# Tuning an antibody Fv against a RidA family protein

The target is a RidA family protein from Actinomycetota: MVQPAGHYELYTTEQGWVFVSGQTGEDGDRLAPDLSAQTAQAIRNIATILEGAGASLEDVKKTTCFLANIDDFAEFNAAYARGMGTAKPARSTVGVAGLPDGALVEIEAWAFLRQ

The starting antibody Fv: VH: QVQLVQSGAEVKKPGSSVKVSCKASGGTIRSFGVSWVRQAPGQGLEWMGWIIVFNGKTNYAQKFQGRVIITADESSNTAYMELNSLKSEDTAVYYCAKVFFLEVEGIPGSYIYVLDIWGQGTMVTVSS VL: DIVLTQTPLSLPVSLGDQASISCRSSQSLQVSEDDTPLHWYLQKPGQSPKLLIYKVSNRFSGVPDRFSGSGSGTDFTLKISRVEAEDLGVYFCSQALMDEEGTFGAGTKLELK

Folding the sequences together gives this model.
């Protein structure tokens, strides 16, 4: 069992479910230059984590999307649609008081592995 | 939908400065970049520079380096372009535009950009 | 310093004609196999420029399919299959990478004969 310095994993699994930790628009150690690019990067980060768990974006059943500012919903929604492609899970979107490292968006995902 | 509304026309004397404002609505200026482009009467488009507002990063065209300052004020949701040491050749319409970044596939951290939403333009006339 | 050379500078047409506008770059614009930062804008009389095509061939939202872009490397073309009155104005090609100086072509004026 690995105990990270914080109390979280990138993902956990239970009975076919994959729970993906919230992802910002970081690529390594830098945030992408705008909200649209950060949304795209957050989704790519989720896809990469899912691949490590044997899943893909098509297996996602729910996303929760956190915006640093809810007034950006339209721009976020367009970028989210481009990044998710044909995958169309249930979604919640909310504005928050702030995100880590000045991120403009964070997305968490729940996926179910097909048998 | 993001909209960009610019400040009104200005008449300036040679050697002075101008500061044009670009107010965003329908979105948060911190969440995108703002580029400035000018067009002299009867002429083409000339890129001046941009700012990425959330981190303050700027990029200026070499022609304007040292004369142009691009800033943003998040509390007023407004970007600014200041051009110093004005000459008659600086007579132009000045546009702000929203920058839209697209990552280059296969090269992380490398971005193409386009200008997807433009302000109405601000005429700046430099004459004695 | 990337120079974009547009030809022709003026293109007189009749409505319904096919129109073709060339943009030539002083150096290759290809940044990867699938990505080239070459864009087209239309400025109608008395208006701000508007994005028409991005990354060579992708039509921006709301742009009619009579507009098409093509090309690679240094040579790019914008085509209008059947010119309509609302297509009149000045067309600019542009190249833009985040950490480089962006540039525009001098423009091509599409106008009635």
């Amino acid at each position: 069992m690995v105990q990270p310095a914080g109390h979280y994993e990138l993902y956990t699994t239970e009975q076919g479910w994959v729970f993906v930790s919230g992802q910002t628009g970081e690529d390594g150690d830098r945030l992408a230059p705008d909200l649209s690019a950060q949304t795209a990067q957050a989704i790519r980060n989720i896809a990469t984590i899912l691949e490590g768990a044997g899943a893909s974006l098509e297996d996602v059943k729910k996303t929760t999307c956190f915006l640093a500012n809810i007034d950006d919903f339209a721009e976020f929604n367009a970028a989210y649609a481009r990044g998710m492609g044909t995958a169309k899970p249930a979604r919640s979107t909310v504005g928050v008081a702030g995100l880590p490292d000045g991120a403009l968006v964070e997305i968490e995902a729940w996926a179910f592995l097909r048998q | 939908q993001v909209q960009l509304v610019q400040s009104g026309a200005e008449v300036k004397k040679p050697g002075s400065s101008v500061k044009v404002s670009c107010k965003a609505s329908g979105g948060t200026i911190r969440s995108f970049g703002v580029s400035w482009v000018r067009q002299a009467p009867g002429q083409g488009l000339e890129w001046m520079g941009w700012i990425i507002v959330f981190n303050g990063k700027t990029n200026y065209a070499q022609k304007f380096q040292g004369r142009v300052i691009i800033t943003a004020d998040e509390s007023s949701n407004t970007a600014y372009m200041e051009l110093n040491s004005l000459k008659s050749e600086d007579t132009a319409v000045y546009y702000c535009a929203k920058v839209f970044f697209l990552e280059v596939e296969g090269i992380p951290g490398s971005y193409i950009y386009v200008l997807d939403i433009w302000g109405q333009g601000t005429m700046v006339t430099v004459s004695s | 310093d990337i120079v974009l050379t547009q030809t022709p500078l003026s293109l007189p047409v009749s409505l319904g004609d096919q129109a073709s506008i060339s943009c030539r770059s002083s150096q290759s614009l290809q940044v990867s196999e699938d990505d080239t930062p070459l864009h087209w804008y239309l400025q109608k009389p008395g208006q701000s420029p508007k994005l028409l095509i991005y990354k060579v061939s992708n039509r921006f939202s709301g742009v009619p399919d009579r507009f098409s872009g093509s090309g690679s490397g240094t040579d790019f073309t914008l085509k209008i299959s059947r010119v309509e009155a609302e297509d009149l104005g000045v067309y600019f090609c542009s190249q833009a990478l985040m950490d480089e100086e962006g540039t525009f072509g001098a423009g091509t004026k599409l106008e009635l004969k």

The site combines a target loop, running from Asp27 through Pro33 and Asp34, with helical residues including Leu35, Arg44 and Glu75. Asn69, Asp72 and Leu104 contribute from other loops. The Fv reaches it mainly through its heavy-chain CDRs.

Binder residues are marked VH or VL and numbered sequentially along each chain; unmarked residues belong to the target. Each variant is built on the baseline, the best design so far. Every structure and binding outcome here is a computational prediction, not a measurement.

## 1. VH T28V/Y111N

Predicted binding after VH T28V/Y111N is far worse than the baseline's. VH Thr28, in CDR-H1, hydrogen bonds to Asn69 and Asp72. Valine has a similar shape but no hydroxyl, and only packs against Asn69. In CDR-H3, VH Tyr111 rests on Pro33, whereas asparagine finds no steady partner. Packing on Leu35, Arg82 and Leu104 also disappears. Either mutation could be responsible, and the starting design remains the baseline.

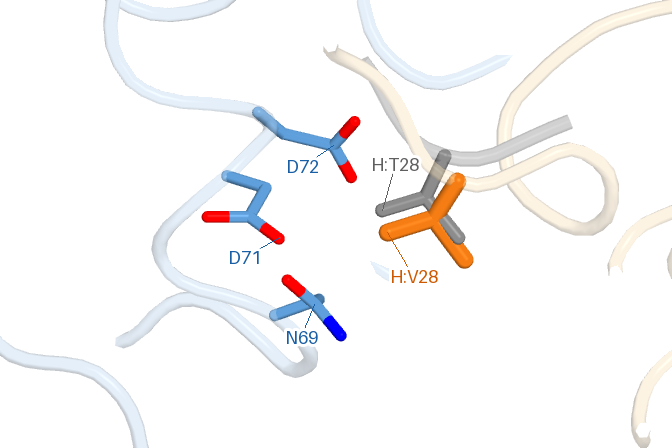
VH T28V with Asn69, Asp71 and Asp72, showing the old side chain in gray, the new one in orange and target residues in blue. In every panel, a dashed line is a polar contact in that particular model; the text counts only contacts that most of the models share.

## 2. VH F32Y/K98E/Y111L

The VH F32Y/K98E/Y111L variant is predicted to bind the target much worse. It has no reliable pose, so only the old contacts offer clues. VH Phe32 grazes Asp34, VH Lys98 forms a salt bridge with Glu75, and VH Tyr111 packs on Pro33. Putting glutamate opposite Glu75 plausibly turns attraction into repulsion. The baseline stands.

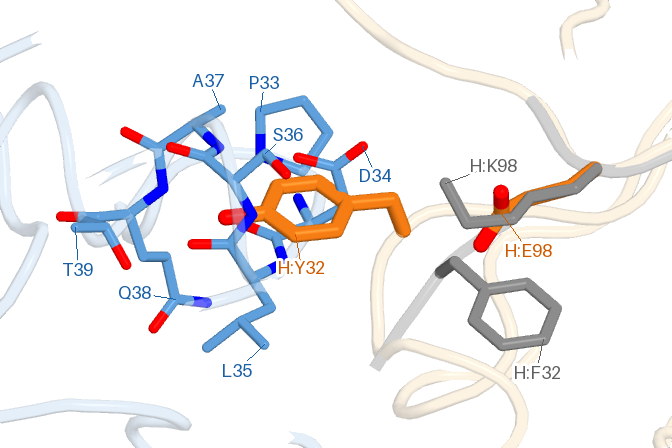
VH F32Y/K98E laid onto the baseline pose, with the target stretch from Pro33 to Thr39.

## 3. VH G27N/F101K/VL M98W

For VH G27N/F101K/VL M98W, predicted affinity declines sharply, and the Fv cannot be placed with confidence. In the baseline, VH Gly27 skims Asp71 and Asp72, VH Phe101 lies against Pro33 and Asp34, and VL Met98 also meets Pro33. Lysine removes a flat ring from this cluster and tryptophan adds bulk, so the fit around the proline may suffer. None of these mutations is kept.

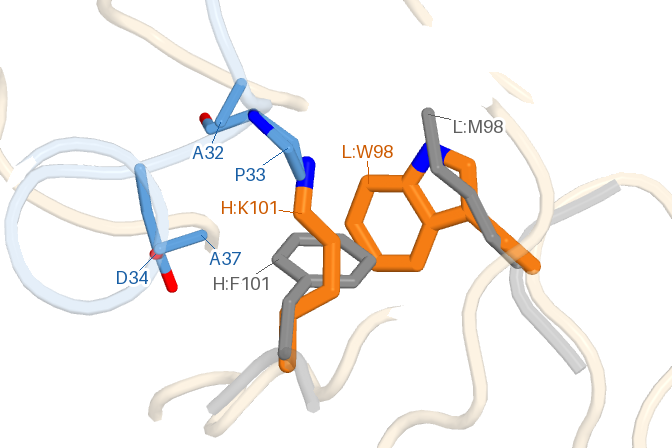
VH F101K/VL M98W laid onto the baseline pose, with Ala32, Pro33, Asp34 and Ala37.

## 4. VH K98H/F100Y/Y111V

The VH K98H/F100Y/Y111V variant is expected to bind far less tightly than the baseline, and its pose is uncertain. Histidine is shorter than VH Lys98 and mostly neutral, making it a doubtful partner for Glu75. Tyrosine adds a hydroxyl where VH Phe100 packs on Ser36 and Arg82, and valine removes the VH Tyr111 ring from Pro33. These effects cannot be separated, and the baseline is unchanged.

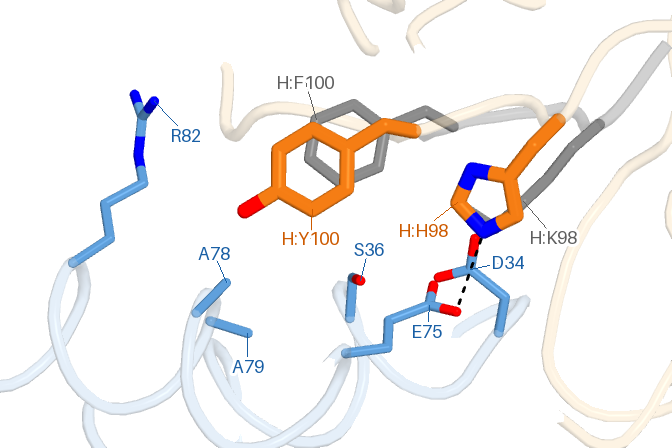
VH K98H/F100Y with Asp34, Ser36, Glu75 and Arg82.

## 5. VH T28F/R30V/F54R

Modelled binding after VH T28F/R30V/F54R is much worse than the baseline's. VH Phe28 keeps the backbone hydrogen bond to Asp72 but cannot make threonine's side-chain bonds. VH Val30 scarcely reaches Leu104, which the longer arginine packs against. In CDR-H2, VH Phe54 covers Leu31, Ala32, Pro33 and Leu104, while arginine holds only the leucines. Thinner coverage of this nonpolar patch may contribute, and the variant is dropped.

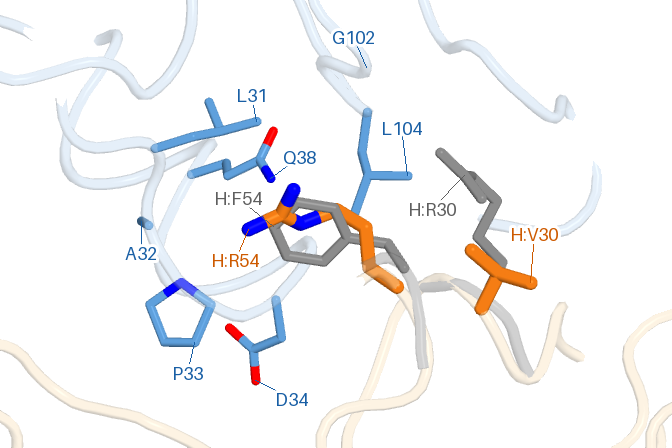
VH R30V/F54R with Leu31, Ala32, Pro33 and Leu104.

## 6. VH K57S/E103R

The VH K57S/E103R variant is predicted to bind the target better. VH Glu103 pairs with Arg44 but sits near the like-charged Asp27. Arginine reverses this, forming a salt bridge with Asp27 and a hydrogen bond to Gln41 while lying close to Arg44.

The rest of CDR-H3 adjusts. The VH Gly109 backbone now bonds to Asp27 and Arg30, and VH Tyr111 to Asp27, while VH Phe100 loses its packing and VH Phe101 its backbone bond to Asp34. VH position 57 has no steady contact either way, so the arginine is the likelier cause. This becomes the baseline.

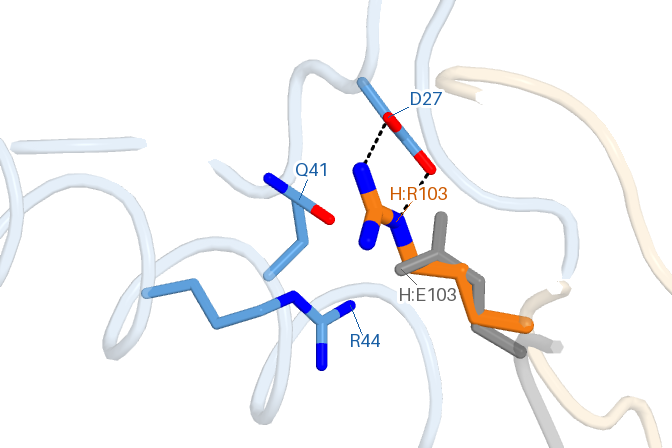
VH E103R with Asp27, Gln41 and Arg44.

## 7. VH S31N/F101Y/VL G102S

For VH S31N/F101Y/VL G102S, computed affinity improves. VH Asn31 repeats serine's contacts with Leu35 and Asp72, VH Tyr101 packs on Pro33 and Asp34 as phenylalanine does, and VL position 102 stays without a steady partner. Elsewhere, VH Tyr111 gains packing on Asp27 and VH Thr28 loses a hydrogen bond to Asp72. These shifts do not clearly explain the gain. All three mutations carry forward.

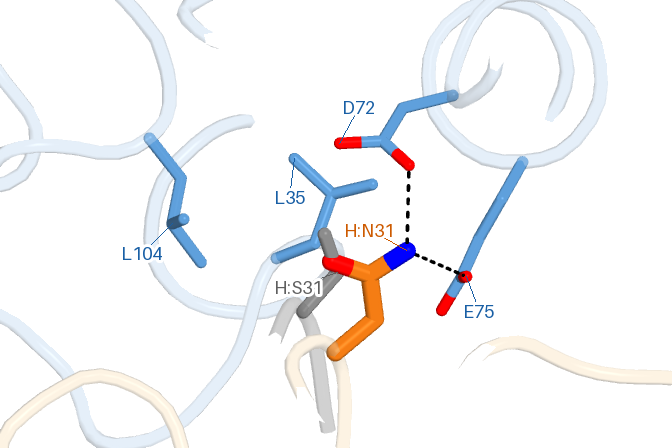
VH S31N with Leu35, Asp72, Glu75 and Leu104.

## 8. VH Y101W/Y111L/VL D99K

The VH Y101W/Y111L/VL D99K variant is predicted to bind far less tightly than the baseline, with no dependable pose. Tryptophan enlarges the VH ring beside Pro33 and Asp34. Leucine cannot reproduce the hydrogen bond from VH Tyr111 to Asp27. VL Asp99, in CDR-L3, forms a salt bridge with the target's Arg30 in the baseline, and lysine would likely repel that arginine. The baseline stays.

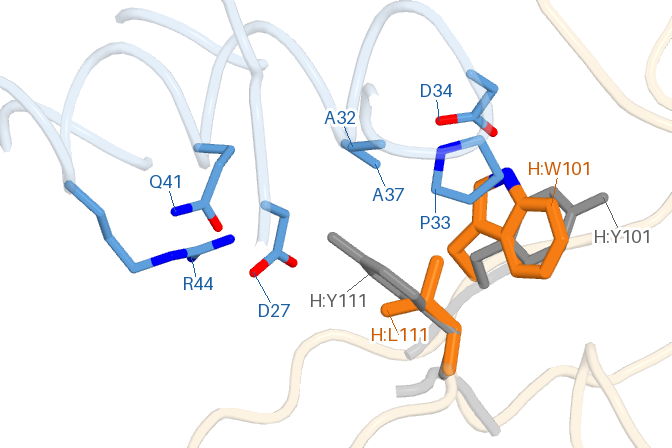
VH Y101W/Y111L laid onto the baseline pose, with Asp27, Ala32, Pro33 and Asp34.

## 9. VH I52V/G109L/VL D99P

Expected binding after VH I52V/G109L/VL D99P falls far below the baseline's, and no convincing pose emerges. Valine shortens VH Ile52, which touches Pro33. Leucine adds bulk at VH Gly109, whose backbone approaches Asp27 and Arg30 closely enough to hydrogen bond. Proline removes the charge that pairs VL Asp99 with Arg30. Any of these could loosen the hold on the target loop, and none is kept.

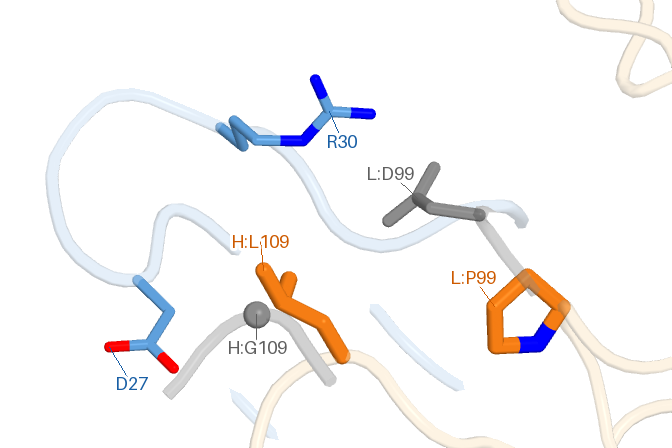
VH G109L/VL D99P with the target's Asp27 and Arg30.

## 10. VH N31G/F32K/Y101F

The VH N31G/F32K/Y101F variant binds the target better in the prediction. VH Phe32 only brushes Asp34, whereas lysine forms a salt bridge with Glu75. VH Gly31 gives up asparagine's side-chain contacts but keeps the backbone-to-backbone bond with Leu35. VH Phe101 packs as tyrosine does, and VH Thr28 regains hydrogen bonding to Asp72, although CDR-H3 loses some packing on Asp27 and Arg44. The new charge pair is a plausible, unproven cause. This variant becomes the baseline.

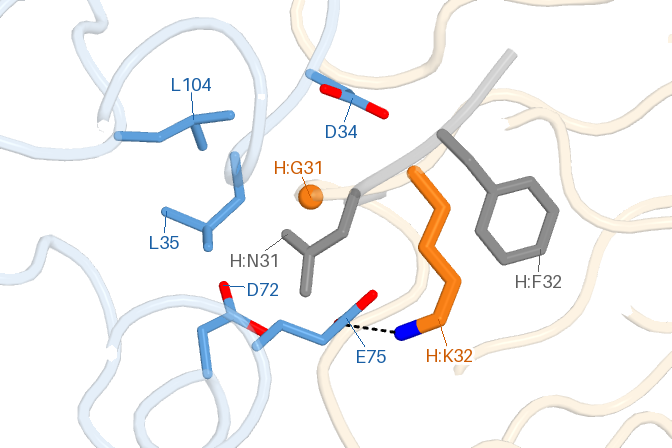
VH N31G/F32K with Asp34, Leu35, Asp72 and Glu75.

## 11. VH G27N/I52L/G109S

For VH G27N/I52L/G109S, predicted affinity drops steeply. VH Leu52 still packs on Pro33. VH Ser109 bonds to Asp27 but loses glycine's backbone bond to Arg30. VH Asn27 only grazes Asp71, and neighbouring VH Thr28 shifts toward Asp71, giving up its packing on Asn69 and its hydrogen bonds to Asp72. Side chains at the two glycine positions may displace their loops. The baseline holds.

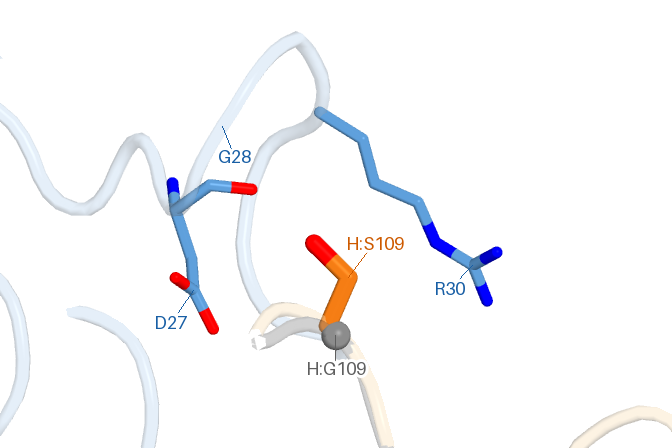
VH G109S with the target's Asp27, Gly28 and Arg30.

## 12. VH G27D/Y111R

The VH G27D/Y111R variant is expected to bind much less tightly than the baseline, and its placement is unreliable. VH Gly27 lies near Asp71, Asp72 and Glu75, an unwelcoming setting for another carboxylate. Arginine at VH position 111 could in principle pair with the target's Asp27, but it lacks the ring that tyrosine lays on Pro33. Neither mutation carries forward.

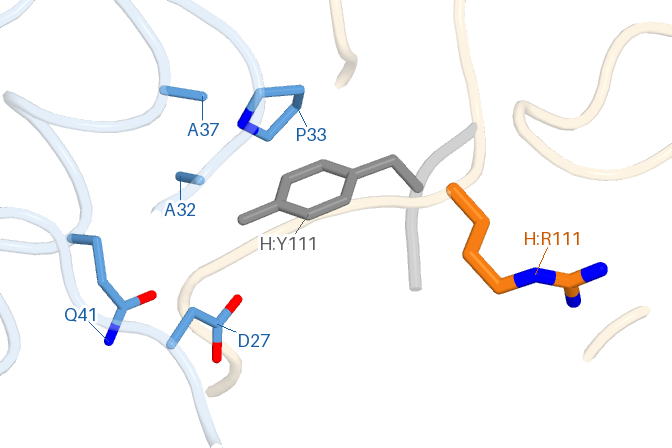
VH Y111R laid onto the baseline pose, with the target's Asp27, Ala32, Pro33 and Gln41.

## 13. VH F101Y/VL M98I/D99K

Computed binding after VH F101Y/VL M98I/D99K is far worse than the baseline's, with no trustworthy pose. Tyrosine at VH position 101 is tolerated in variant 7, so suspicion falls on the light chain. Branched isoleucine may fit Pro33 less well than flexible VL Met98, and VL Lys99 again sets a positive charge against the target's Arg30. The baseline is retained.

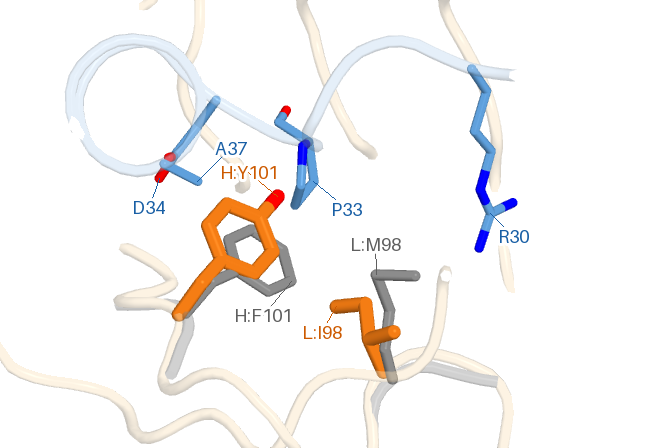
VH F101Y/VL M98I laid onto the baseline pose, with Arg30, Pro33, Asp34 and Ala37.

## 14. VH G31S/K32R/R103D

The VH G31S/K32R/R103D variant is predicted to bind the target much worse. VH Ser31 adds packing on Leu35 and a hydrogen bond to Glu75, but VH Arg32 merely packs against Glu75, without lysine's salt bridge. VH Asp103 pairs with Arg44 and abandons Asp27 and Gln41, and VH Tyr111 also loses its bond to Asp27. This suggests that Arg44 is a poor substitute for Asp27 as a partner. The variant is discarded.

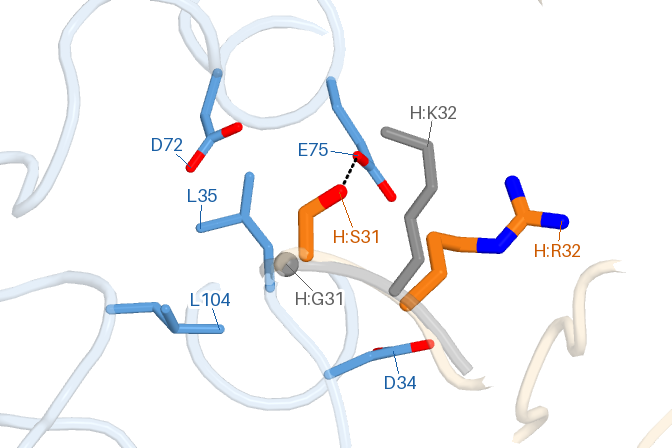
VH G31S/K32R with Leu35, Asp72 and Glu75.

## 15. VH F54H/R103D

For VH F54H/R103D, modelled affinity declines sharply. The smaller, more polar VH His54 keeps Leu104 but loses Leu31 and Pro33. VH Asp103 again trades Asp27 and Gln41 for Arg44, and VH Thr28 lets go of Asp72. Both the nonpolar packing and the charge pairing probably suffer, and the baseline stays.

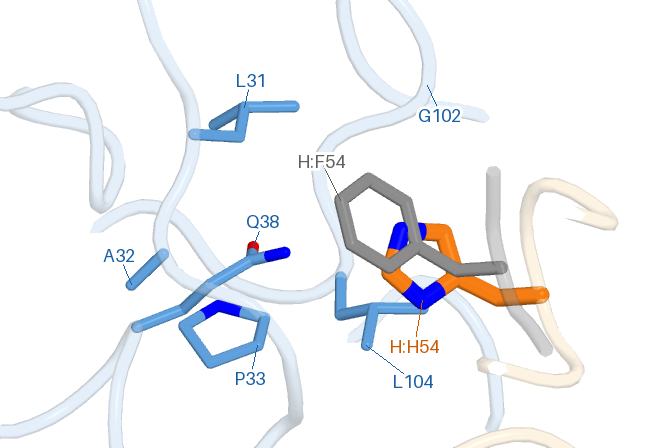
VH F54H with Leu31, Ala32, Pro33 and Leu104.

## What this target wants

Variant 10 is the best design overall, with a confidently modelled interface and far better predicted binding than the start. It carries VH S31G/F32K/K57S/E103R and VL G102S.

Its sequence: VH: QVQLVQSGAEVKKPGSSVKVSCKASGGTIRGKGVSWVRQAPGQGLEWMGWIIVFNGSTNYAQKFQGRVIITADESSNTAYMELNSLKSEDTAVYYCAKVFFLRVEGIPGSYIYVLDIWGQGTMVTVSS VL: DIVLTQTPLSLPVSLGDQASISCRSSQSLQVSEDDTPLHWYLQKPGQSPKLLIYKVSNRFSGVPDRFSGSGSGTDFTLKISRVEAEDLGVYFCSQALMDEESTFGAGTKLELK

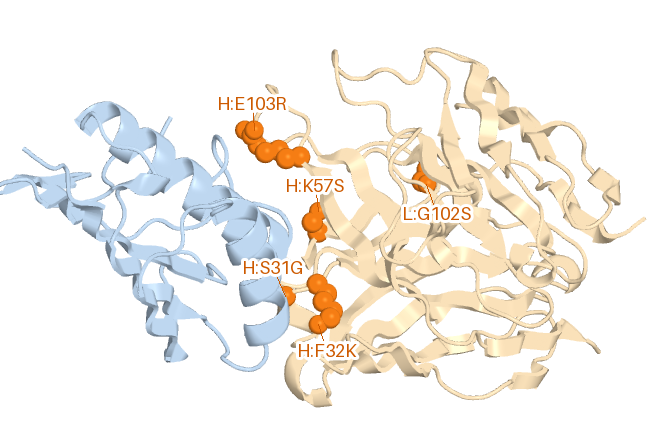
The final complex, with the target in pale blue, the binder in pale orange and side chains that differ from the start as orange spheres.

Because every variant combines mutations, preferences at single positions are inferences. The predictions favor charges matched to the site: arginine at VH 103 for Asp27 and Gln41, lysine at VH 32 for Glu75, and aspartate at VL 99 for the target's Arg30.

They also favor a nonpolar cluster around Pro33, built from VH Ile52, VH Phe54, VH Tyr111, VL Met98 and phenylalanine or tyrosine at VH 101. VH Phe54 extends that packing to Leu31 and Leu104. Hydroxyls suit VH 28 and VH 111, where threonine bonds to Asp72 and tyrosine to Asp27. Glycine suits the close approaches at VH 27 and VH 109, while VH 31 can hold Leu35 through its backbone alone.

The predictions argue against an acid at VH 103, lysine at VL 99, side chains at VH 27 or VH 109, and loss of the aromatic rings around Pro33. Every variant that replaces VH Tyr111 is predicted to bind far worse.